The target is a 2'-5' RNA ligase family protein from Cyanobacteriota.

Target sequence: MRLLAAEDLHATVAFLGACGEARALAAWRALAEQRHPPIEATAAGWRAMGSPERPSAYALVPGMGRGTLERLIGRWREPALEAAGLPRDRRPPLAHITLTRPPRRRAAALKPAMDRWLRTAPVPDHPVRFEELALYTWAEERSRRLFRIVERRPFSAVGSA

Starting minibinder sequence: QYRYFTEEELENLDFENLPDPASLSKGEYNRMLALLAASMMYLPESEEVSEDEDEFFLAIFEEEGFYYSQ

Predicted structure:
Amino acid sequence: MRLLAAEDLHATVAFLGACGEARALAAWRALAEQRHPPIEATAAGWRAMGSPERPSAYALVPGMGRGTLERLIGRWREPALEAAGLPRDRRPPLAHITLTRPPRRRAAALKPAMDRWLRTAPVPDHPVRFEELALYTWAEERSRRLFRIVERRPFSAVGSA
Amino acid sequence: QYRYFTEEELENLDFENLPDPASLSKGEYNRMLALLAASMMYLPESEEVSEDEDEFFLAIFEEEGFYYSQ
């Protein structure tokens, strides 16, 4: 049984922030030659991401596939940030499968209720198969979907000489 | 296909009185999870809009995606 729409559920590789579209596209183009087979992963739990007082996201923690996801983040994040002219991110990669992102003004108020709810919330046991890279931004009309894909590219098979 | 929620559903979700996830059927749970996610990000007309610039990120996803089931 599936939970959400395709475009909304994602594993973040690099957060670019409010950098403007031109720099975001530069980051996108920096990964154009990268090749990776699809990645299979499972969920192992829920987690609030970011500040303990004001979570920036609620996400699934990967079980199977976590190491592969973190290695991909570690390889792709810094070239993307460099191409966008953004500061390096020296933190270790932390793989997570984002469900949703509270707005900053709501994050603190929602935290106690979400902590309680997620404590017993079932974790999906169906694998996720990551097979495309995308550049995302926020959707303008969020009653229909949470995020908007600006550019997308499927993973390529490894093996070209 | 994507599913959307009405503005009333998004505005009326009471985060202080969420049902216990263990008490929900699988279909009810999947719908509640999707409603939580959407309601959390919903910006009604009465809200100040003007955080000027969109934020961007690079991510990977599943083509088939997750759907909540009906």

All structures and binding outcomes here are computed predictions, with no measurements behind them.

In the first trial, after Leu10→Tyr + Phe56→Trp, the binder is predicted to bind far more loosely. In the starting design, Leu10 touches target Ser143, while Phe56 pairs its backbone with target Leu16 and Gly17 and fits its ring among Gly20, Glu21, Ala24, Leu135 and Thr137. An indole may be too large there, but the variant cannot be placed reliably and neither substitution is tested alone. The starting sequence remains the working design.

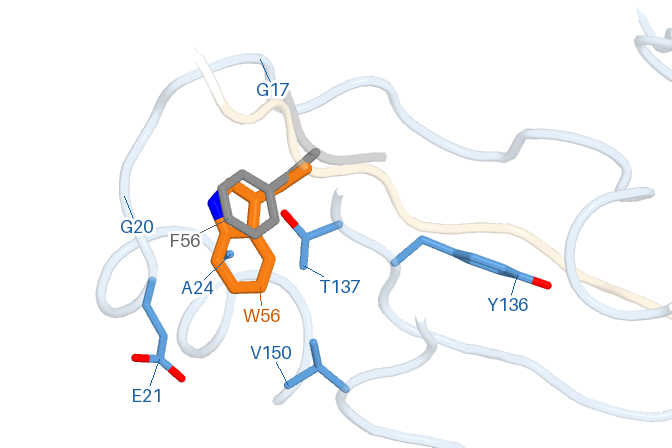
Phe56→Trp, with the old side chain in gray, the new one in orange, and target residues including Gly20, Glu21 and Ala24 in blue. Each close-up shows one of several predicted models, with close polar atoms joined by dashes; the text goes by what most predictions agree on, which may be fewer bonds.

For Glu16→Ser + Glu55→Asp + Phe56→Asp + Phe57→Leu, the predicted verdict is strongly destabilizing for binding. No dependable bound arrangement emerges. Originally, Glu16 forms a salt bridge with target Arg116, and Glu55 and Phe57 both touch target Phe15 and Trp138. Removing two aromatic rings and placing a carboxylate near target Leu16 and Leu135 plausibly undermines the binder's strand.

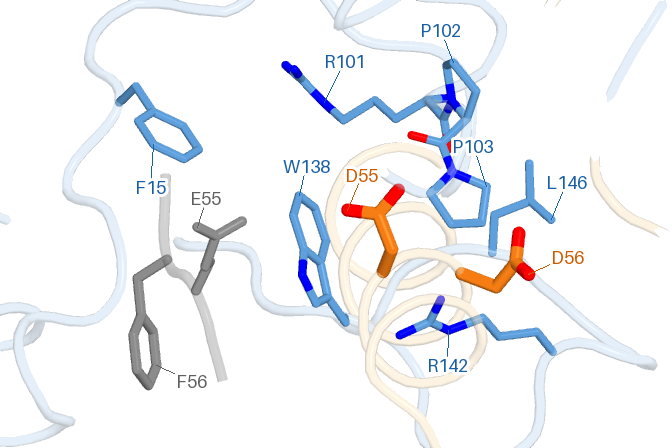
Phe56→Asp + Glu55→Asp, overlaid on the earlier pose, with target Phe15, Arg101 and Trp138.

The binder with Ala37→Tyr + Glu55→Lys + Phe57→Tyr is predicted to be comparable to the working design, which is retained. In a shifted pose, Tyr37 hydrogen-bonds to target His10, whereas Ala37 bonded through its backbone to target Thr100. Lys55 and Tyr57 keep their backbone bonds to target Thr137 and Tyr136, although the lysine approaches the like charge of target Arg104. Gains and losses may cancel.

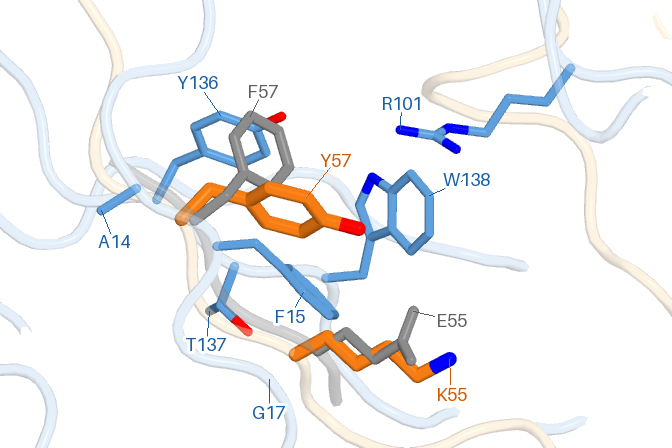
Phe57→Tyr + Glu55→Lys beside target Phe15, Tyr136 and Thr137.

Glu55→Lys + Phe56→Leu + Ile60→Leu is expected to make a much looser binder than the working design. The variant's placement is uncertain. Since Lys55 is tolerated in the previous trial, suspicion falls on the leucines: one removes the ring at position 56, and the other reshapes a side chain seated against target Ala11, Phe130, Leu133 and Phe155.

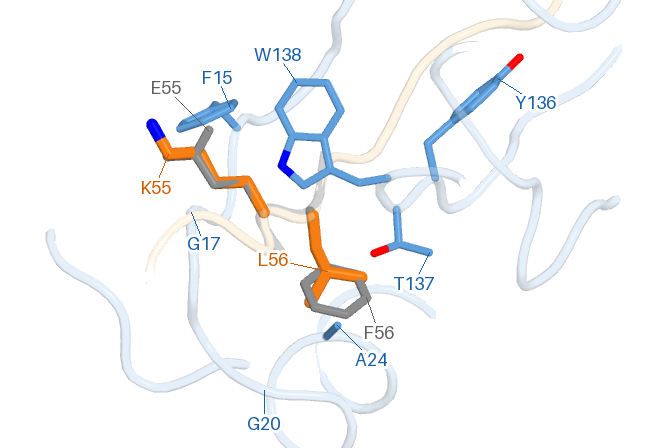
Phe56→Leu + Glu55→Lys near target Phe15, Gly17 and Ala24.

Here Pro21→Ala + Gly65→Ala is examined, and predicted binding is greatly diminished. Pro21 rests on target Trp117, Thr120 and Ala121, and alanine no longer reaches Thr120. Binder position 65 only grazes target Ala6 either way. These small differences do not explain the drop, though replacing a proline and a glycine could alter loop conformations.

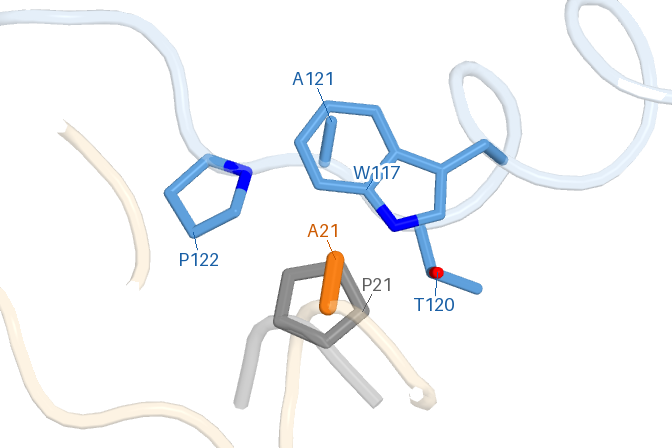
Pro21→Ala beside target Trp117, Thr120 and Ala121.

After Glu16→Thr + Tyr29→Trp + Phe61→Tyr + Glu63→Leu, the binder is expected to bind much more weakly. The substitutions remove the glutamates that pair with target Arg116 and Arg152, along with the Tyr29 hydroxyl that bonds to the backbone of target Pro122. Phe61, which lies against target Ala134 and Ile149, acquires a hydroxyl. Any of these could matter, and there is no trustworthy pose to distinguish them.

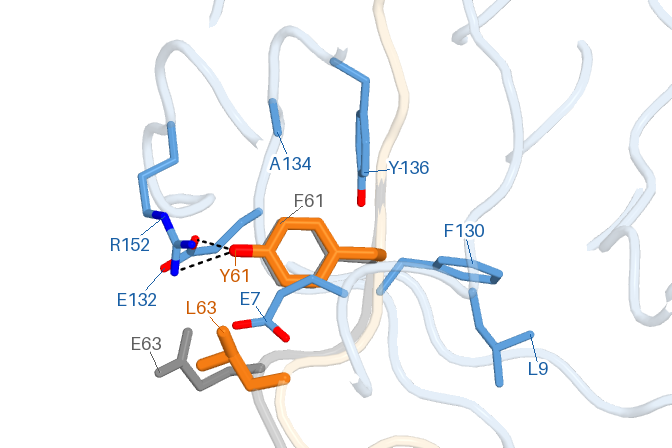
Phe61→Tyr + Glu63→Leu near target Glu132, Ala134 and Arg152.

For Leu36→Ile + Ser46→Lys + Phe57→Tyr + Ala59→Asp, the computed verdict is stabilizing for binding. Asp59 keeps alanine's backbone pairing with target Ala134 and adds hydrogen bonds to target Thr12 and Tyr136, whose hydroxyls suit a carboxylate. Ile36 reaches target Met114 as well as Trp117. Tyr57 gains target Arg101 but loses His10, Trp138 and Phe147, while Lys46 makes no lasting contact. The Asp59 bonds are a plausible source of the gain, though not an isolated one. All four substitutions enter the working design.

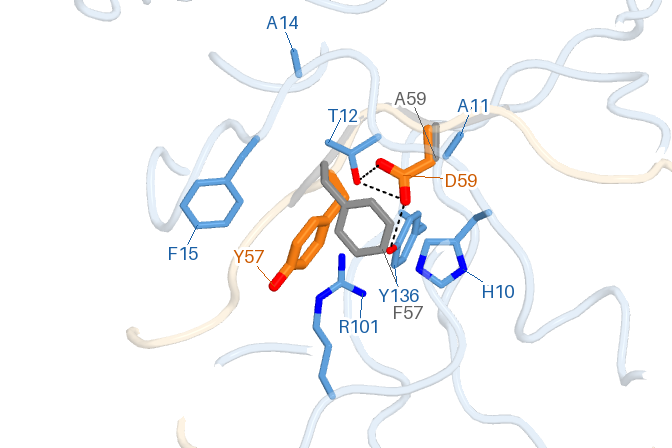
Phe57→Tyr + Ala59→Asp with target Thr12, Arg101 and Tyr136.

The binder with Glu16→Phe + Ala37→Lys is a weaker predicted hit than the working design. It docks differently. Ala37 sits on target Leu99 and Thr100, whereas Lys37 forms a salt bridge with target Glu132, close to the positive Arg152. Position 16 goes from skimming target Ala113 and Arg116 to lying on Trp46, Leu99 and Pro124. The new contacts apparently do not make up for the original arrangement.

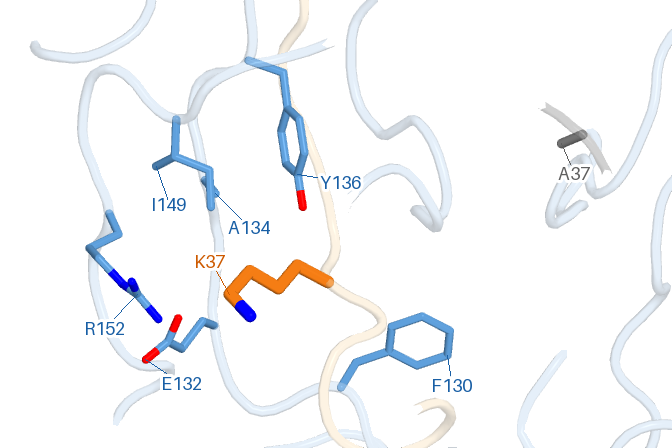
Ala37→Lys, with the old binder overlaid on the new pose, near target Glu132, Ile149 and Arg152.

Pro21→Ile + Tyr42→Ile + Glu45→Arg + Glu51→Asp is predicted to loosen binding greatly. In the working design, Pro21 lies on target Trp117, Tyr42 meets target Arg142 and Ser143, and Glu51 has no regular partner. Arg45 could in principle relieve repulsion from target Glu141, but the variant finds no convincing placement. Disturbed packing at binder position 21 or 42 is a possible cause.

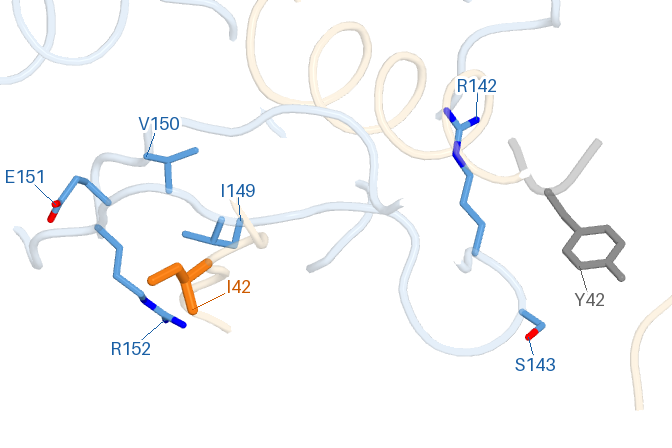
Tyr42→Ile, overlaid on the earlier pose, with target Arg142 and Ser143.

This trial examines Pro19→Lys + Ala37→Ser + Glu51→Asp + Tyr67→Trp, and modelled binding falls sharply. The binder sits differently, losing the backbone hydrogen bond from Pro19 to target Trp117. Position 37 leaves target Leu99 and Thr100 to bond with Ala11 and Glu132, while binder positions 51 and 67 remain unengaged. Like lysine, serine may be too polar for the patch at target Leu99, though neither is tested alone.

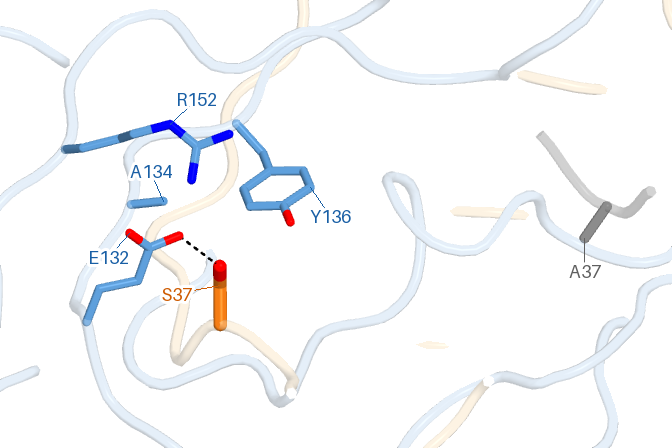
Ala37→Ser, with the old binder overlaid on the new pose, near target Glu132 and Tyr136.

After Pro44→Ala + Glu45→Ala + Asp54→Arg, the binder is predicted to bind more tightly. Unlike the proline, Ala44 settles against target Pro103 and Leu146 and makes a backbone hydrogen bond to target Arg142. Ala45 removes a negative charge near target Glu141 and touches Arg142 and Leu146. Where Asp54 only brushed the surface, Arg54 lies along target Trp138 and bonds to its backbone. A more regular helix, less repulsion and added packing may all contribute. All three substitutions are carried forward.

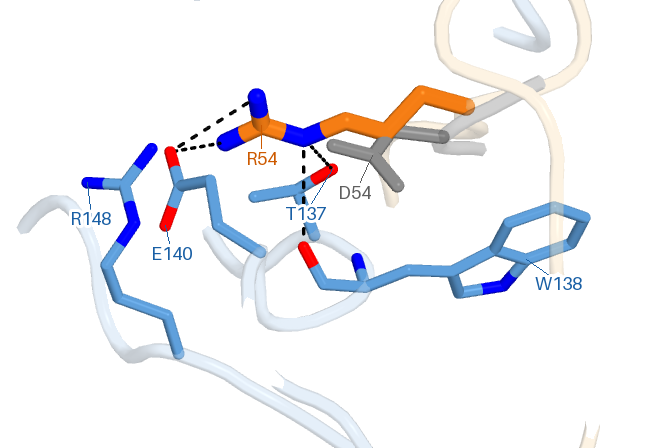
Asp54→Arg beside target Thr137, Trp138, Glu140 and Arg148.

For Ala45→Pro + Val49→Thr + Glu53→Asp + Glu55→Arg, the prediction is a large destabilization of binding. The pose shifts: Pro45 leaves target Arg142 and Leu146, and Thr49 loses valine's contact with target Trp138. Arg55 gives up the backbone bond to target Thr137 and ends up near the positive Arg105. Asp53 gains a salt bridge to target Arg142, apparently too little to compensate. Proline may also distort the binder's helix.

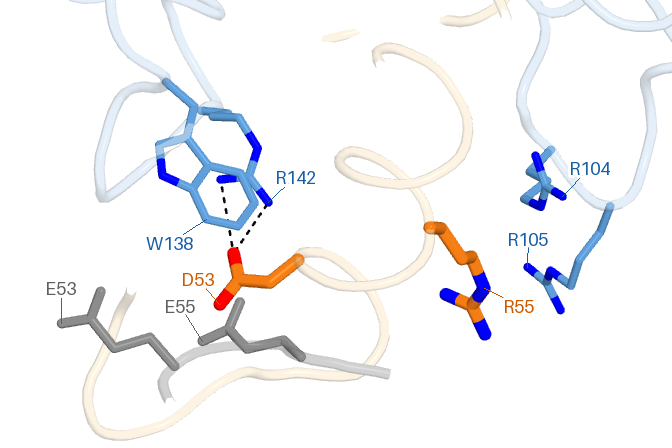
Glu55→Arg + Glu53→Asp, with the old binder overlaid on the new pose, near target Arg104, Arg105, Trp138 and Arg142.

The binder with Leu10→Ile + Glu47→Asp + Tyr57→Lys is expected to be a far weaker hit than the working design. The shorter Asp47 loses glutamate's hydrogen bonds to the backbone of target Arg104 and Arg105. Lys57 stays paired with target Tyr136 but loses Phe147 and brings a positive charge beside Arg101. Both changes plausibly outweigh the new contact between Ile10 and target Leu4.

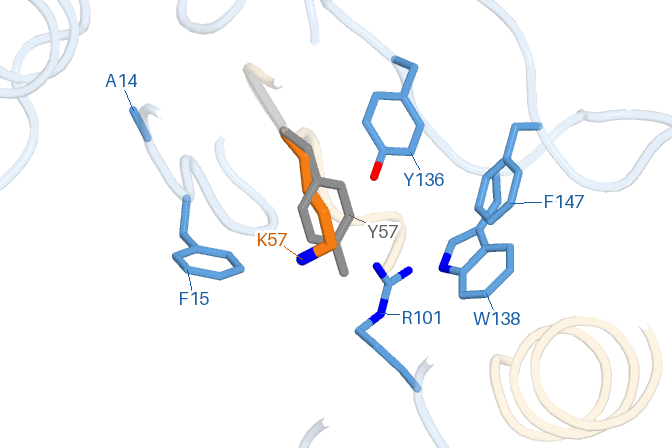
Tyr57→Lys among target Phe15, Arg101, Tyr136 and Phe147.

Ile36→Leu + Ile60→Val + Phe61→Leu + Ser69→Lys is predicted to make a far looser binder. Ile60 and Phe61 pair with the target backbone at Ala11, Glu131 and Glu132 and cover target Phe130, Leu133 and Tyr136. Their smaller replacements hold no stable contact, suggesting that this end of the strand needs well-fitted side chains to stay seated. Leu36 also loses target Met114, and Lys69 loses serine's marginal contact with target Arg144.

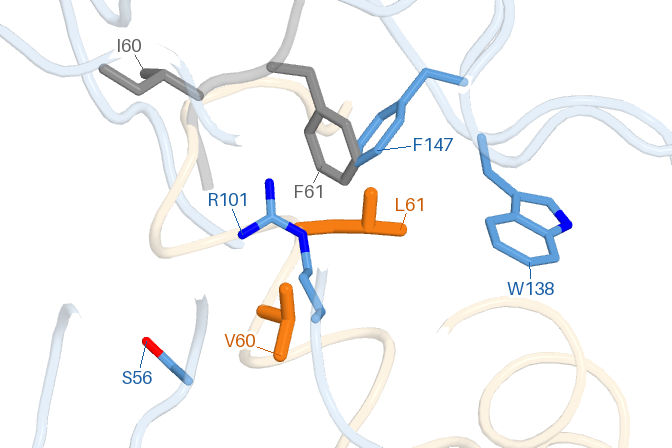
Ile60→Val + Phe61→Leu, with the old binder overlaid on the new pose, and target Arg101, Trp138 and Phe147.

Here Glu62→Ser + Glu64→Asp is examined, and predicted binding is enhanced. Glu62 pairs with the backbone of target Leu9 and leans on Val128 and Arg129, whereas Ser62 only skims that area. Position 64 stays unengaged. Further along the interface, binder Leu58 exchanges target Leu16 and Ala27 for Leu31 and Leu133. The strand may sit better, but the contacts do not clearly explain the gain. Both substitutions join the working design.

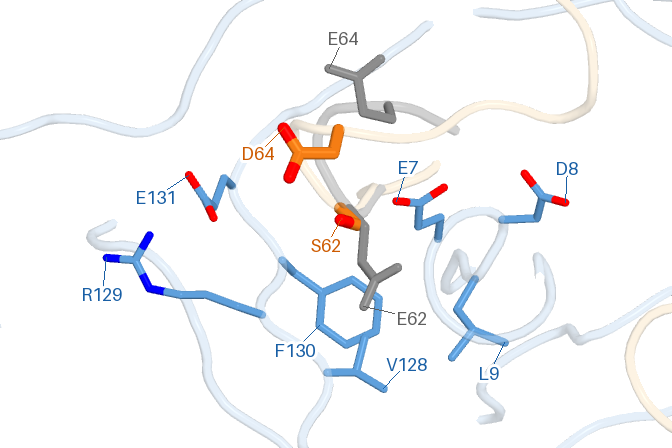
Glu62→Ser + Glu64→Asp with target Leu9, Val128, Arg129 and Phe130.

After Leu18→Ile + Phe56→Tyr, the binder is expected to bind far more loosely. Ile18 still touches target Trp117, and Tyr56 keeps most of phenylalanine's contacts, trading target Cys19 for Val150. Elsewhere, binder Phe15 loses target Met114 and binder Val49 loses target Trp138. Burying the new hydroxyl without a partner may be costly, but these modest differences leave the size of the drop unexplained.

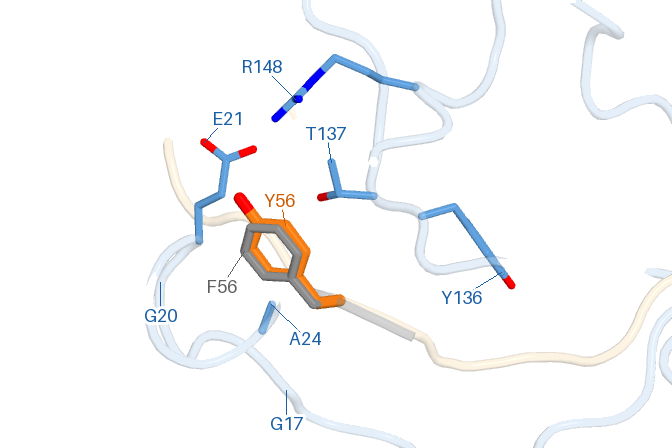
Phe56→Tyr near target Gly20, Glu21, Ala24 and Thr137.

The best design overall carries Leu36→Ile + Pro44→Ala + Glu45→Ala + Ser46→Lys + Asp54→Arg + Phe57→Tyr + Ala59→Asp + Glu62→Ser + Glu64→Asp. It is predicted to bind far better than the start, with a confidently modelled interface.

Final sequence: QYRYFTEEELENLDFENLPDPASLSKGEYNRMLALIAASMMYLAAKEEVSEDEREFYLDIFSEDGFYYSQ

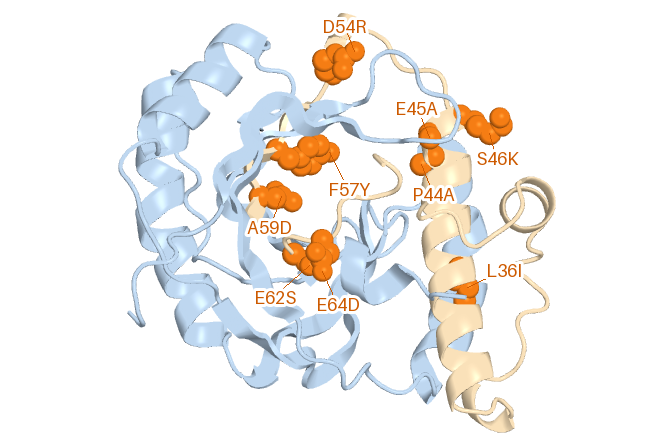
The final complex, with the target in pale blue, the binder in pale orange, and side chains that differ from the start as orange spheres.

The predictions favor a binder strand at positions 55–61 that pairs with the target backbone on both sides. Its preferred side chains are hydrophobic at Phe56, Leu58, Ile60 and Phe61, aromatic at 57, and hydrogen-bond accepting at 59, where aspartate meets target Thr12 and Tyr136.

They also favor nonpolar and aromatic packing around target Trp117 from binder Leu18, Pro21, Tyr29, Met32, Leu33 and Ile36. Further along the helix, Ala37, Met40 and Met41 cover target Thr100, and small, neutral residues at 44 and 45 suit target Leu146. The long side chains of binder Glu47 and Arg54 reach the target backbone.

The changes to avoid, as inferred from combined substitutions, are replacing binder Phe56, Ile60, Phe61 or the prolines at 19 and 21, shortening Glu47, and introducing lysine or serine at 37, proline at 45 or lysine at 57.